The binder covers a surface of an HK97 gp10 family phage protein from Eubacteriales that combines an exposed strand edge, a largely hydrophobic patch between helices, and a short helix with its flanking loops. All structures and binding effects here come from computation, and none is an experimental finding.

Target: MFDKFGEFDSVEELNAKAAELKAAGEEKRLVELALENGLDKEDAEDYMDGCIPTLATTLSAAIGKLKVEAEDLKLKGVLADWVEEIKTMATEVPGMAGAIRKKGKDLAGYIAVTADSGYEHRAVVDKRIVAKTKQAKKIVGSHEFSIGIPDKKTRRELAREYYIGK

Starting binder, 78 residues: GNYTEAEAEALTKRRDELMAELEAAKDPARKEAIADEAYEVINEMDKKGIITSEENHAQIYWVAAANGIDLFGFYISN

Folding the sequences together gives this model.
């Protein structure tokens, strides 16, 4: 991930690199830059042709980073749903899109702190529920079975704290 | 716990055999059958005190993962 151009610390740095490549007429490298940052080939082409003023907006740079990170981590199921929540917050929460683009902030870090919260606040599942399952009853035996997935309110609070710091 | 040395040796050997078979297996139905028996053996070892509860949980998680079960957000405790 970020193997060709490195990671940029802001949308401004990304767009500065894009402007450098456009000025040099390096369209193939501009397409590579766009794709490496989760943007489309068409974004690079439109920027090269002067149809859009910058390769990325603050929002598209954030969404692009989340896309590349989620693909690199091979996120599925509930973890993919958490990524969609962060994308939504990028559109709704002031400062979130900019914060997502900062170096040192990544989905792995957000998921880690959120999973730790889920573990800490896990809830015991009643044995009668476990007894009706196909897999959990075999796995658990006579032990207690717990679920620790933070609710939406908690996940949003953790996202604000992780990315923005409050 | 409540076990003889012979019981501990037999269950330990069977657990190790099942874990090795599970790691080598490719067919999902066969993997599930091996894992089902491994859960039983590991849980029996814990019940008899042959292994600790911590050892039980670690071995159970390993078997579940090898069987393709995603336990993200799920936890086993005493």

Each round mutates the parent sequence, the best design up to that point.

## Round 1: N56Q/F72N

The binder's Asn56 hydrogen-bonds to target His143, and its Phe72 rests against target Val78, Leu79, Trp82, Ala115 and Ile149. Which way does predicted affinity move with N56Q/F72N?

Sharply downward, with no reliable pose. A small, polar asparagine probably cannot cover that hydrophobic patch, although Gln56 may share the blame.

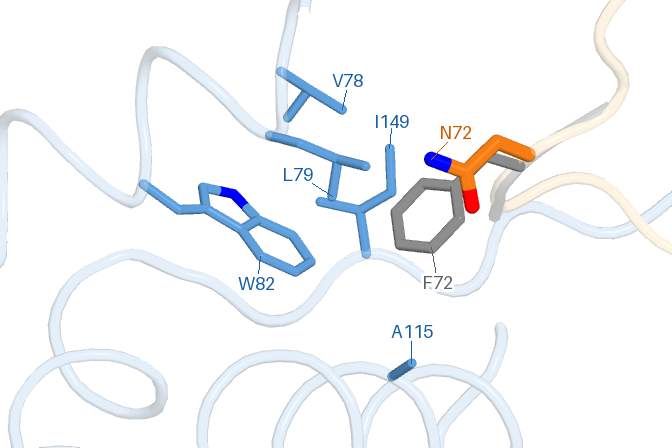
F72N beside target Val78, Leu79, Trp82, Ala115 and Ile149, with the old side chain gray, the new one orange and the target blue. In every panel, a dashed line is a polar contact in that particular model; the description keeps to bonds found in a majority of the models.

## Round 2: D36N/H57F

Binder Asp36 forms a salt bridge with target Lys138, and binder His57 lies against target His143. What verdict would you give D36N/H57F?

Favorable: predicted binding goes up, and this becomes the parent sequence. Asn36 still touches Lys138 without the salt bridge, Phe57 keeps the His143 contact, and binder Asn56 loses its hydrogen bond. Phenylalanine may offer His143 a better packing surface, but the contacts do not explain the gain.

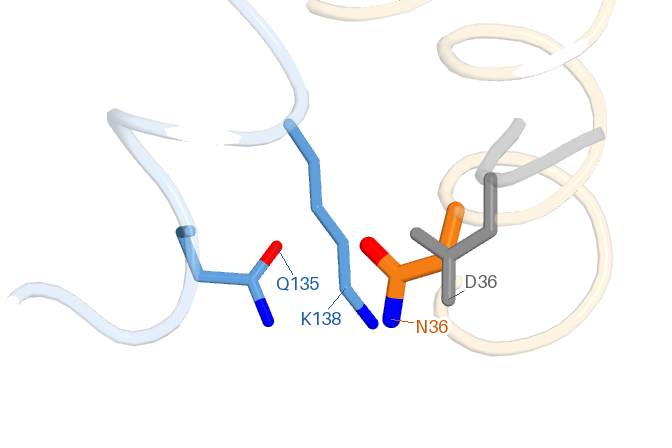
D36N with target Gln135 and Lys138.

## Round 3: N36R/E40V

Binder Asn36 leans on target Lys138, which binder Glu40 only grazes. Is predicted binding diminished in the N36R/E40V variant?

Yes, greatly, and the complex cannot be modelled with confidence. Adding a positive charge and removing a negative one beside a lysine is a likely source of repulsion.

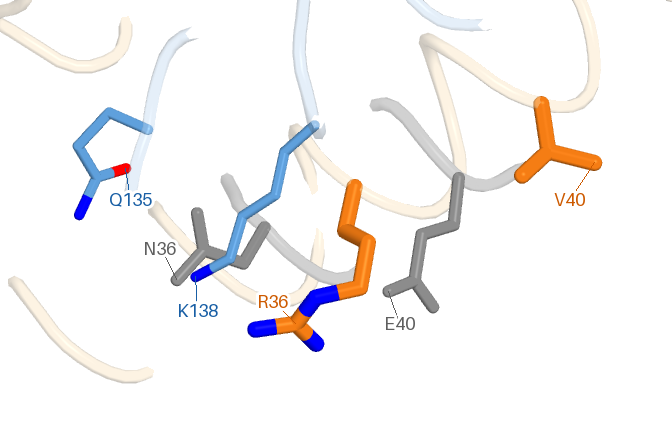
N36R/E40V near target Gln135 and Lys138.

## Round 4: N36D/F74M/I76L

Binder Asn36 touches target Lys138. On the binder's strand, Phe74 meets target Phe145 and Ile147, and Ile76 meets target His143. What consequence does N36D/F74M/I76L have?

Predicted binding becomes stronger, and all three mutations are kept. Asp36 restores its salt bridge, Met74 retains only Phe145, and Leu76 turns to target Ile139 and Val140. Binder Glu32, Ile69 and Leu71 gain contacts with target Lys138, Gln135 and Ile139, respectively. Charge pairing and hydrophobic burial plausibly outweigh the loss of binder Tyr75's packing on target Ser146 and a hydrogen bond from binder Ser77 to target Glu144.

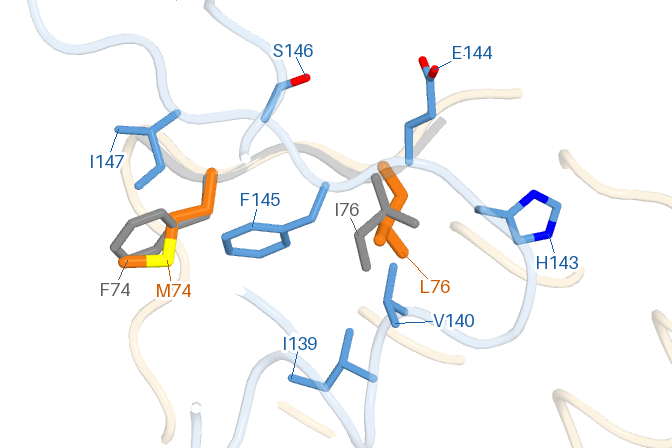
I76L and F74M with target Ile139, Val140 and His143 through Ile147.

## Round 5: A64V/L76I

Binder Ala64 has no steady partner, while binder Leu76 contacts target Ile139 and Val140. Does A64V/L76I reduce predicted binding?

No, it holds about level, and the parent sequence stays. Val64 reaches Ile139, but Ile76 swings back to target His143. Binder Tyr75 regains its packing, while binder Glu32, Asn43 and Ile69 lose contacts, so gains and losses may cancel.

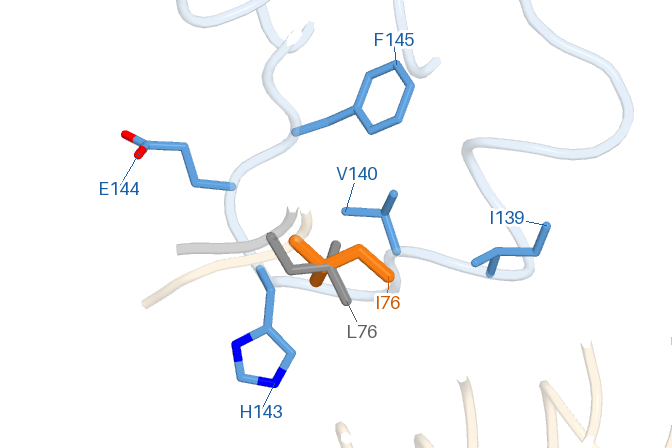
L76I with target Ile139, Val140, His143, Glu144 and Phe145.

## Round 6: S53T/F72Y

Binder Ser53 brushes target His143, and binder Phe72 sits among target Leu79, Trp82, Ala115 and Ile149. Where does S53T/F72Y take the modelled affinity?

Far down. Thr53 settles against His143, while Tyr72 touches target Val78, Leu79 and Trp82 but loses Ala115 and Ile149. The added hydroxyl may keep the ring from seating fully in this nonpolar site, though its effect is not isolated.

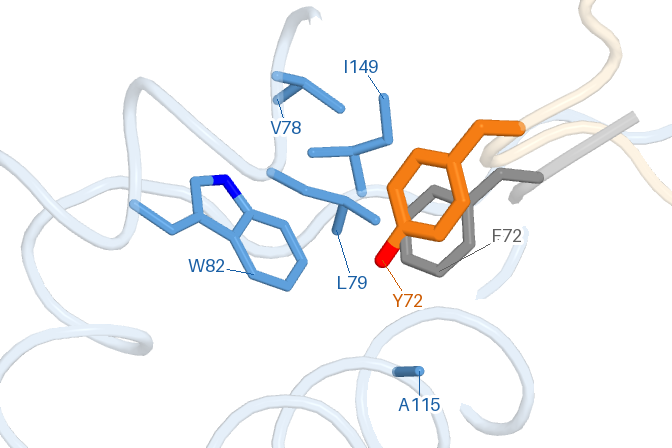
F72Y with target Val78, Leu79, Trp82, Ala115 and Ile149.

## Round 7: F72M/G73H

Binder Phe72 occupies the patch around target Trp82, and binder Gly73 makes a backbone hydrogen bond to target Gly148. How would you judge F72M/G73H?

Very unfavorably: predicted binding falls steeply, and no dependable pose emerges. Methionine lacks the ring's broad face, and histidine may strain the loop where glycine bends easily.

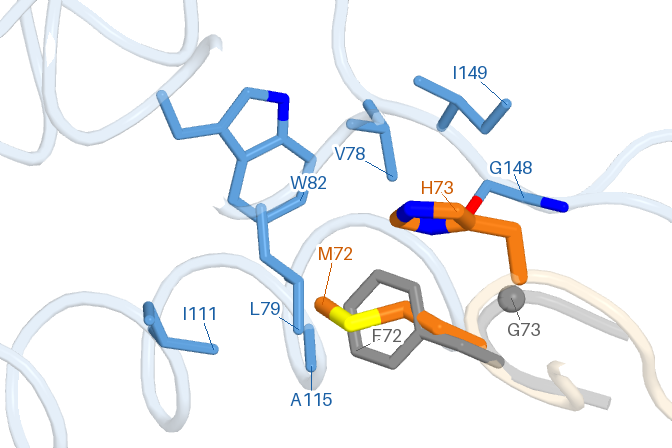
F72M/G73H near target Val78, Leu79, Trp82, Ile111, Ala115, Gly148 and Ile149.

## Round 8: Y39K/I69Q

Binder Tyr39 lies across target Lys138 and Ile139, and binder Ile69 touches target Gln135. Is the computed binding of Y39K/I69Q diminished?

Yes, severely, and the binder's placement becomes uncertain. Both mutations give up hydrophobic surface, and Lys39 would probably bring a like charge close to Lys138.

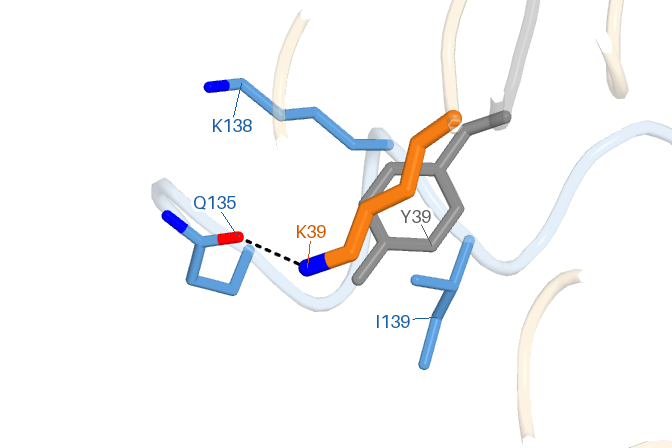
Y39K with target Gln135, Lys138 and Ile139.

## Round 9: Y39T/G73K

Binder Tyr39 covers target Lys138 and Ile139, while binder Gly73 pairs with the backbone of target Gly148. What does Y39T/G73K do to binding?

Predicted binding becomes much weaker, without a trustworthy pose. Threonine is probably too short to replace the ring, and lysine may fit the loop poorly. Either could account for the loss.

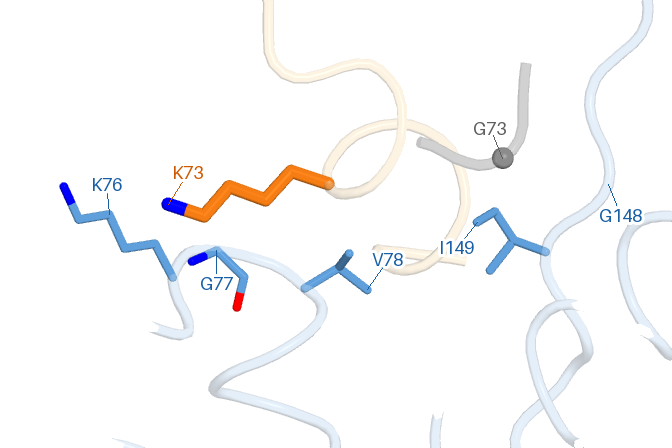
G73K laid onto the parent's pose, with target Lys76, Gly77, Val78, Gly148 and Ile149.

## Round 10: N43H/A64V

Binder Asn43 rests on target Gly141, and binder Ala64 makes no lasting contact. Does N43H/A64V reduce modelled binding?

No, it increases it, and the variant becomes the parent sequence. His43 keeps Gly141, packs against target Ile139 and hydrogen-bonds to that residue's backbone. Val64 also reaches Ile139, so the pair likely encloses it more completely. A64V brought no net gain alongside L76I, which suggests that His43 or the retained Leu76 matters here.

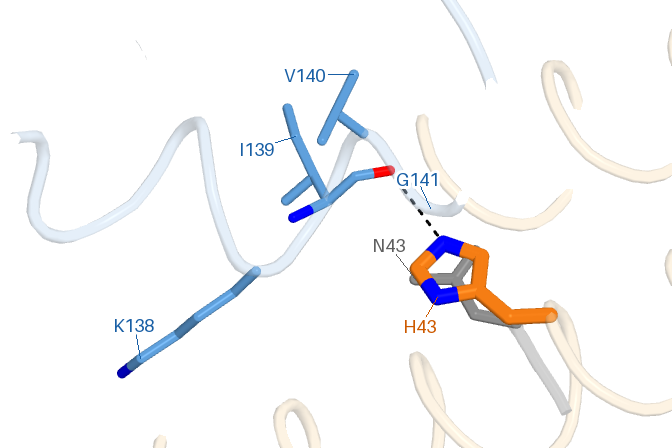
N43H with target Lys138, Ile139, Val140 and Gly141.

## Round 11: F72M/L76S

Binder Phe72 fills the patch around target Trp82, and binder Leu76 covers target Ile139 and Val140. In which direction does F72M/L76S shift predicted affinity?

Steeply downward, leaving no convincing pose. Losing the ring and shrinking leucine to a polar serine probably weakens two hydrophobic anchors at once.

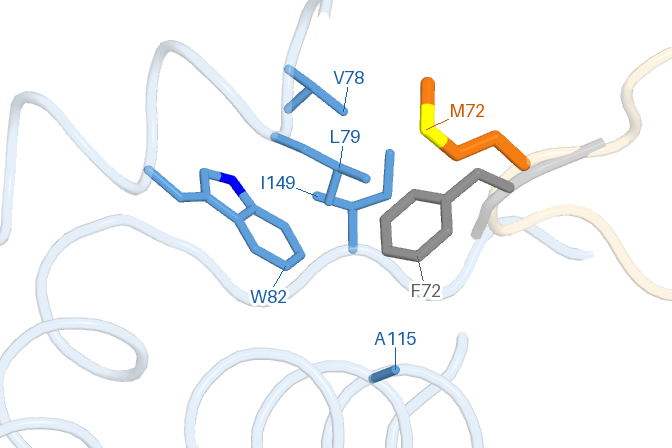
F72M with target Val78, Leu79, Trp82, Ala115 and Ile149.

## Round 12: D36E/V64M/N78K

Binder Asp36 pairs with target Lys138, binder Val64 touches target Ile139, and binder Asn78 hydrogen-bonds to target His143. What is your verdict on D36E/V64M/N78K?

Unfavorable: predicted binding goes down. Glu36 preserves the salt bridge and Met64 the Ile139 contact, but Lys78 merely skims target His143 and Glu144. Binder Leu71 loses Ile139, and binder Phe72 loses target Ile149. The missing hydrogen bond and looser packing could both contribute.

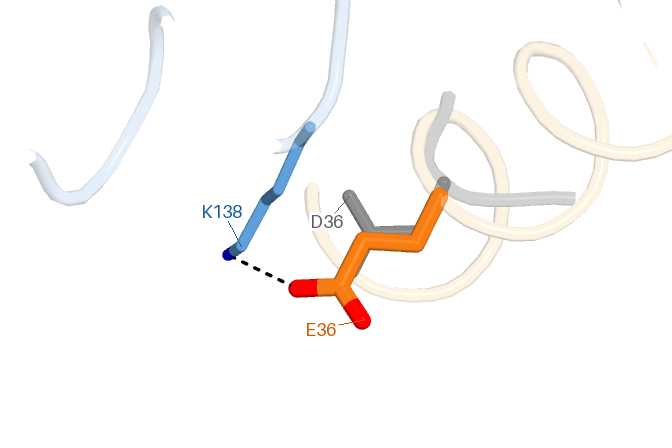
D36E with target Lys138.

## Round 13: D46F/F57Q/G73L

Binder Asp46 hydrogen-bonds to target His143, binder Phe57 packs against it, and binder Gly73 bonds to target Gly148. Does D46F/F57Q/G73L diminish predicted binding?

Yes, by a wide margin. Phe46 only grazes target Ser142, while Gln57 stays on His143. Leu73 keeps the backbone bond and reaches target Trp82, Ala115 and Ile149, so glycine is not essential for that bond. Hydrogen bonds appear elsewhere, but binder Glu32, His43 and Ile69 lose contacts. Losing the acid and ring around His143 may outweigh the additions.

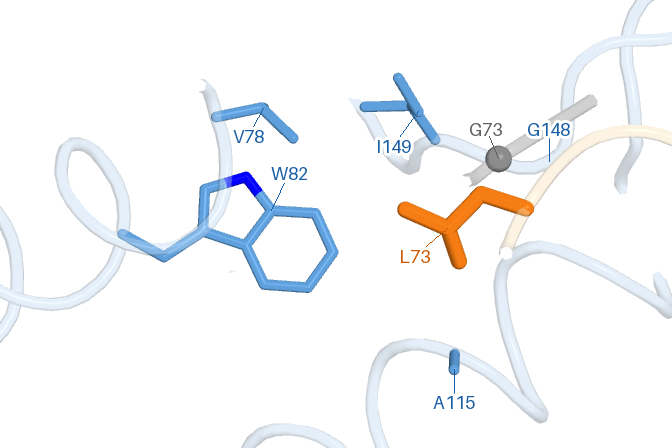
G73L with target Val78, Trp82, Ala115, Gly148 and Ile149.

## Round 14: S53Q/S77H

Binder Ser53 is only lightly in contact with target His143, and binder Ser77 pairs with the backbone of target Glu144. What follows from S53Q/S77H?

Modelled binding becomes weaker. Gln53 packs against His143, and His77 keeps the backbone bond while adding a hydrogen bond to target Ser146. Binder Leu71 loses target Ile139, but the contacts otherwise leave the decline unexplained.

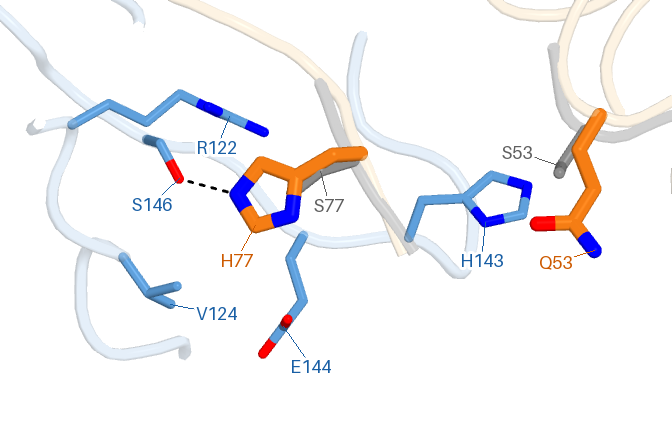
S77H and S53Q with target Arg122, Val124, His143, Glu144 and Ser146.

## Round 15: M74E/Y75R/S77T

Binder Met74 touches target Phe145. Binder Tyr75 lies against target Tyr119 and Arg122, and the backbones of binder Tyr75 and Ser77 bond to target Ser146 and Glu144, respectively. Does M74E/Y75R/S77T reduce predicted binding?

Yes, drastically, and the pose is no longer certain. Glutamate would put a charge against Phe145, and arginine could repel Arg122, both plausibly disrupting the strand pairing.

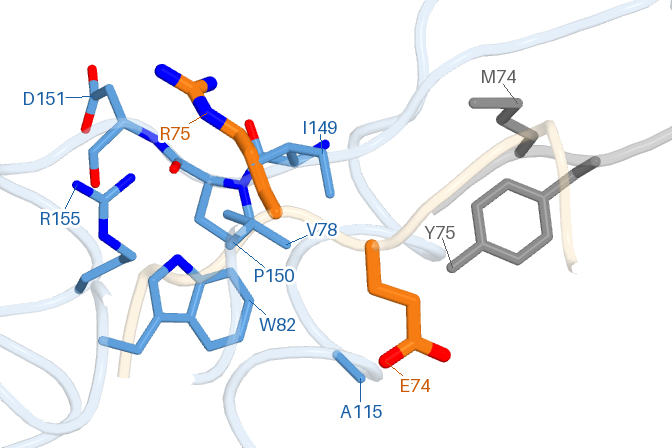
Y75R and M74E laid onto the parent's pose, with target Val78, Trp82, Ala115, Ile149, Pro150, Asp151 and Arg155.

## Round 16: D46A/M74R/N78P

Binder Asp46 and Asn78 both hydrogen-bond to target His143, and binder Met74 rests on target Phe145. Which way does computed affinity go with D46A/M74R/N78P?

A long way down, with no credible pose. Alanine and proline cannot supply those side-chain hydrogen bonds, and arginine probably suits the hydrophobic contact poorly.

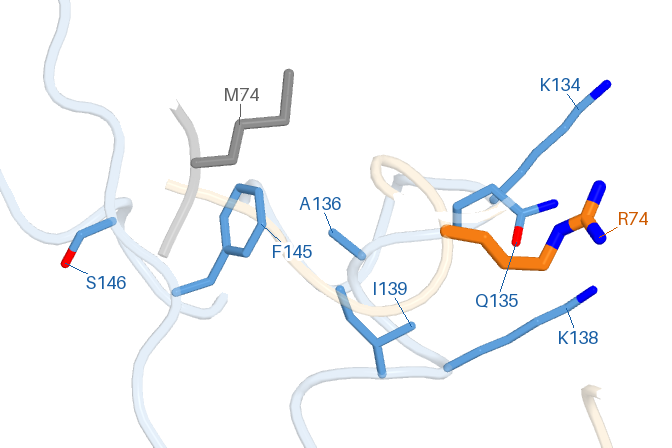
M74R laid onto the parent's pose, with target Lys134, Gln135, Ala136, Lys138, Ile139, Phe145 and Ser146.

## What the target asks of a binder

The best design comes from round 10 and carries N43H/H57F/A64V/F74M/I76L. It is predicted to bind far better than the starting binder, with a confidently modelled interface.

Final binder: GNYTEAEAEALTKRRDELMAELEAAKDPARKEAIADEAYEVIHEMDKKGIITSEENFAQIYWVVAANGIDLFGMYLSN

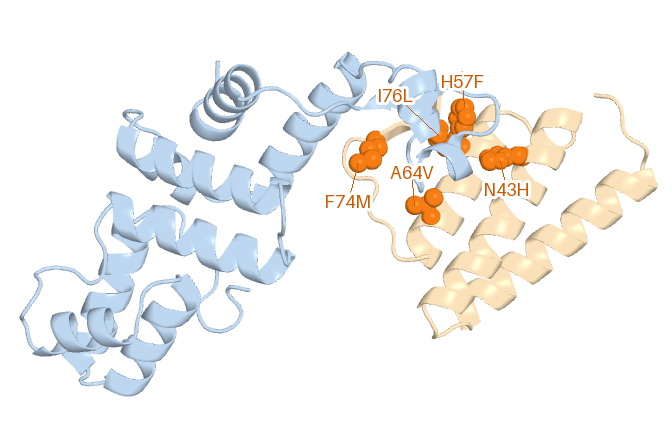
The final complex, with the target pale blue, the binder pale orange and the side chains that differ from the start as orange spheres.

Because mutations always came in groups, individual preferences are inferences. The predictions favor phenylalanine at binder position 72 for the hydrophobic patch around target Trp82. Next to it, binder Gly73, Tyr75 and Ser77 pair their backbones with target Gly148, Ser146 and Glu144, while nonpolar Met74 covers target Phe145.

They also favor enclosing target Ile139 with binder Tyr39, His43, Ile60, Val64, Leu71 and Leu76, with His43 adding a hydrogen bond to its backbone. Target Lys138 suits the acids at binder positions 32 and 36. Target His143 suits a ring at binder position 57 and hydrogen-bond partners at 46 and 78.

The predictions argue against replacing binder Phe72, Gly73 or Tyr39, putting charge at binder position 74, placing positive side chains near target Lys138 or Arg122, and stripping target His143 of its polar partners. Extra contacts alone do not ensure better predicted binding, especially when established packing loosens.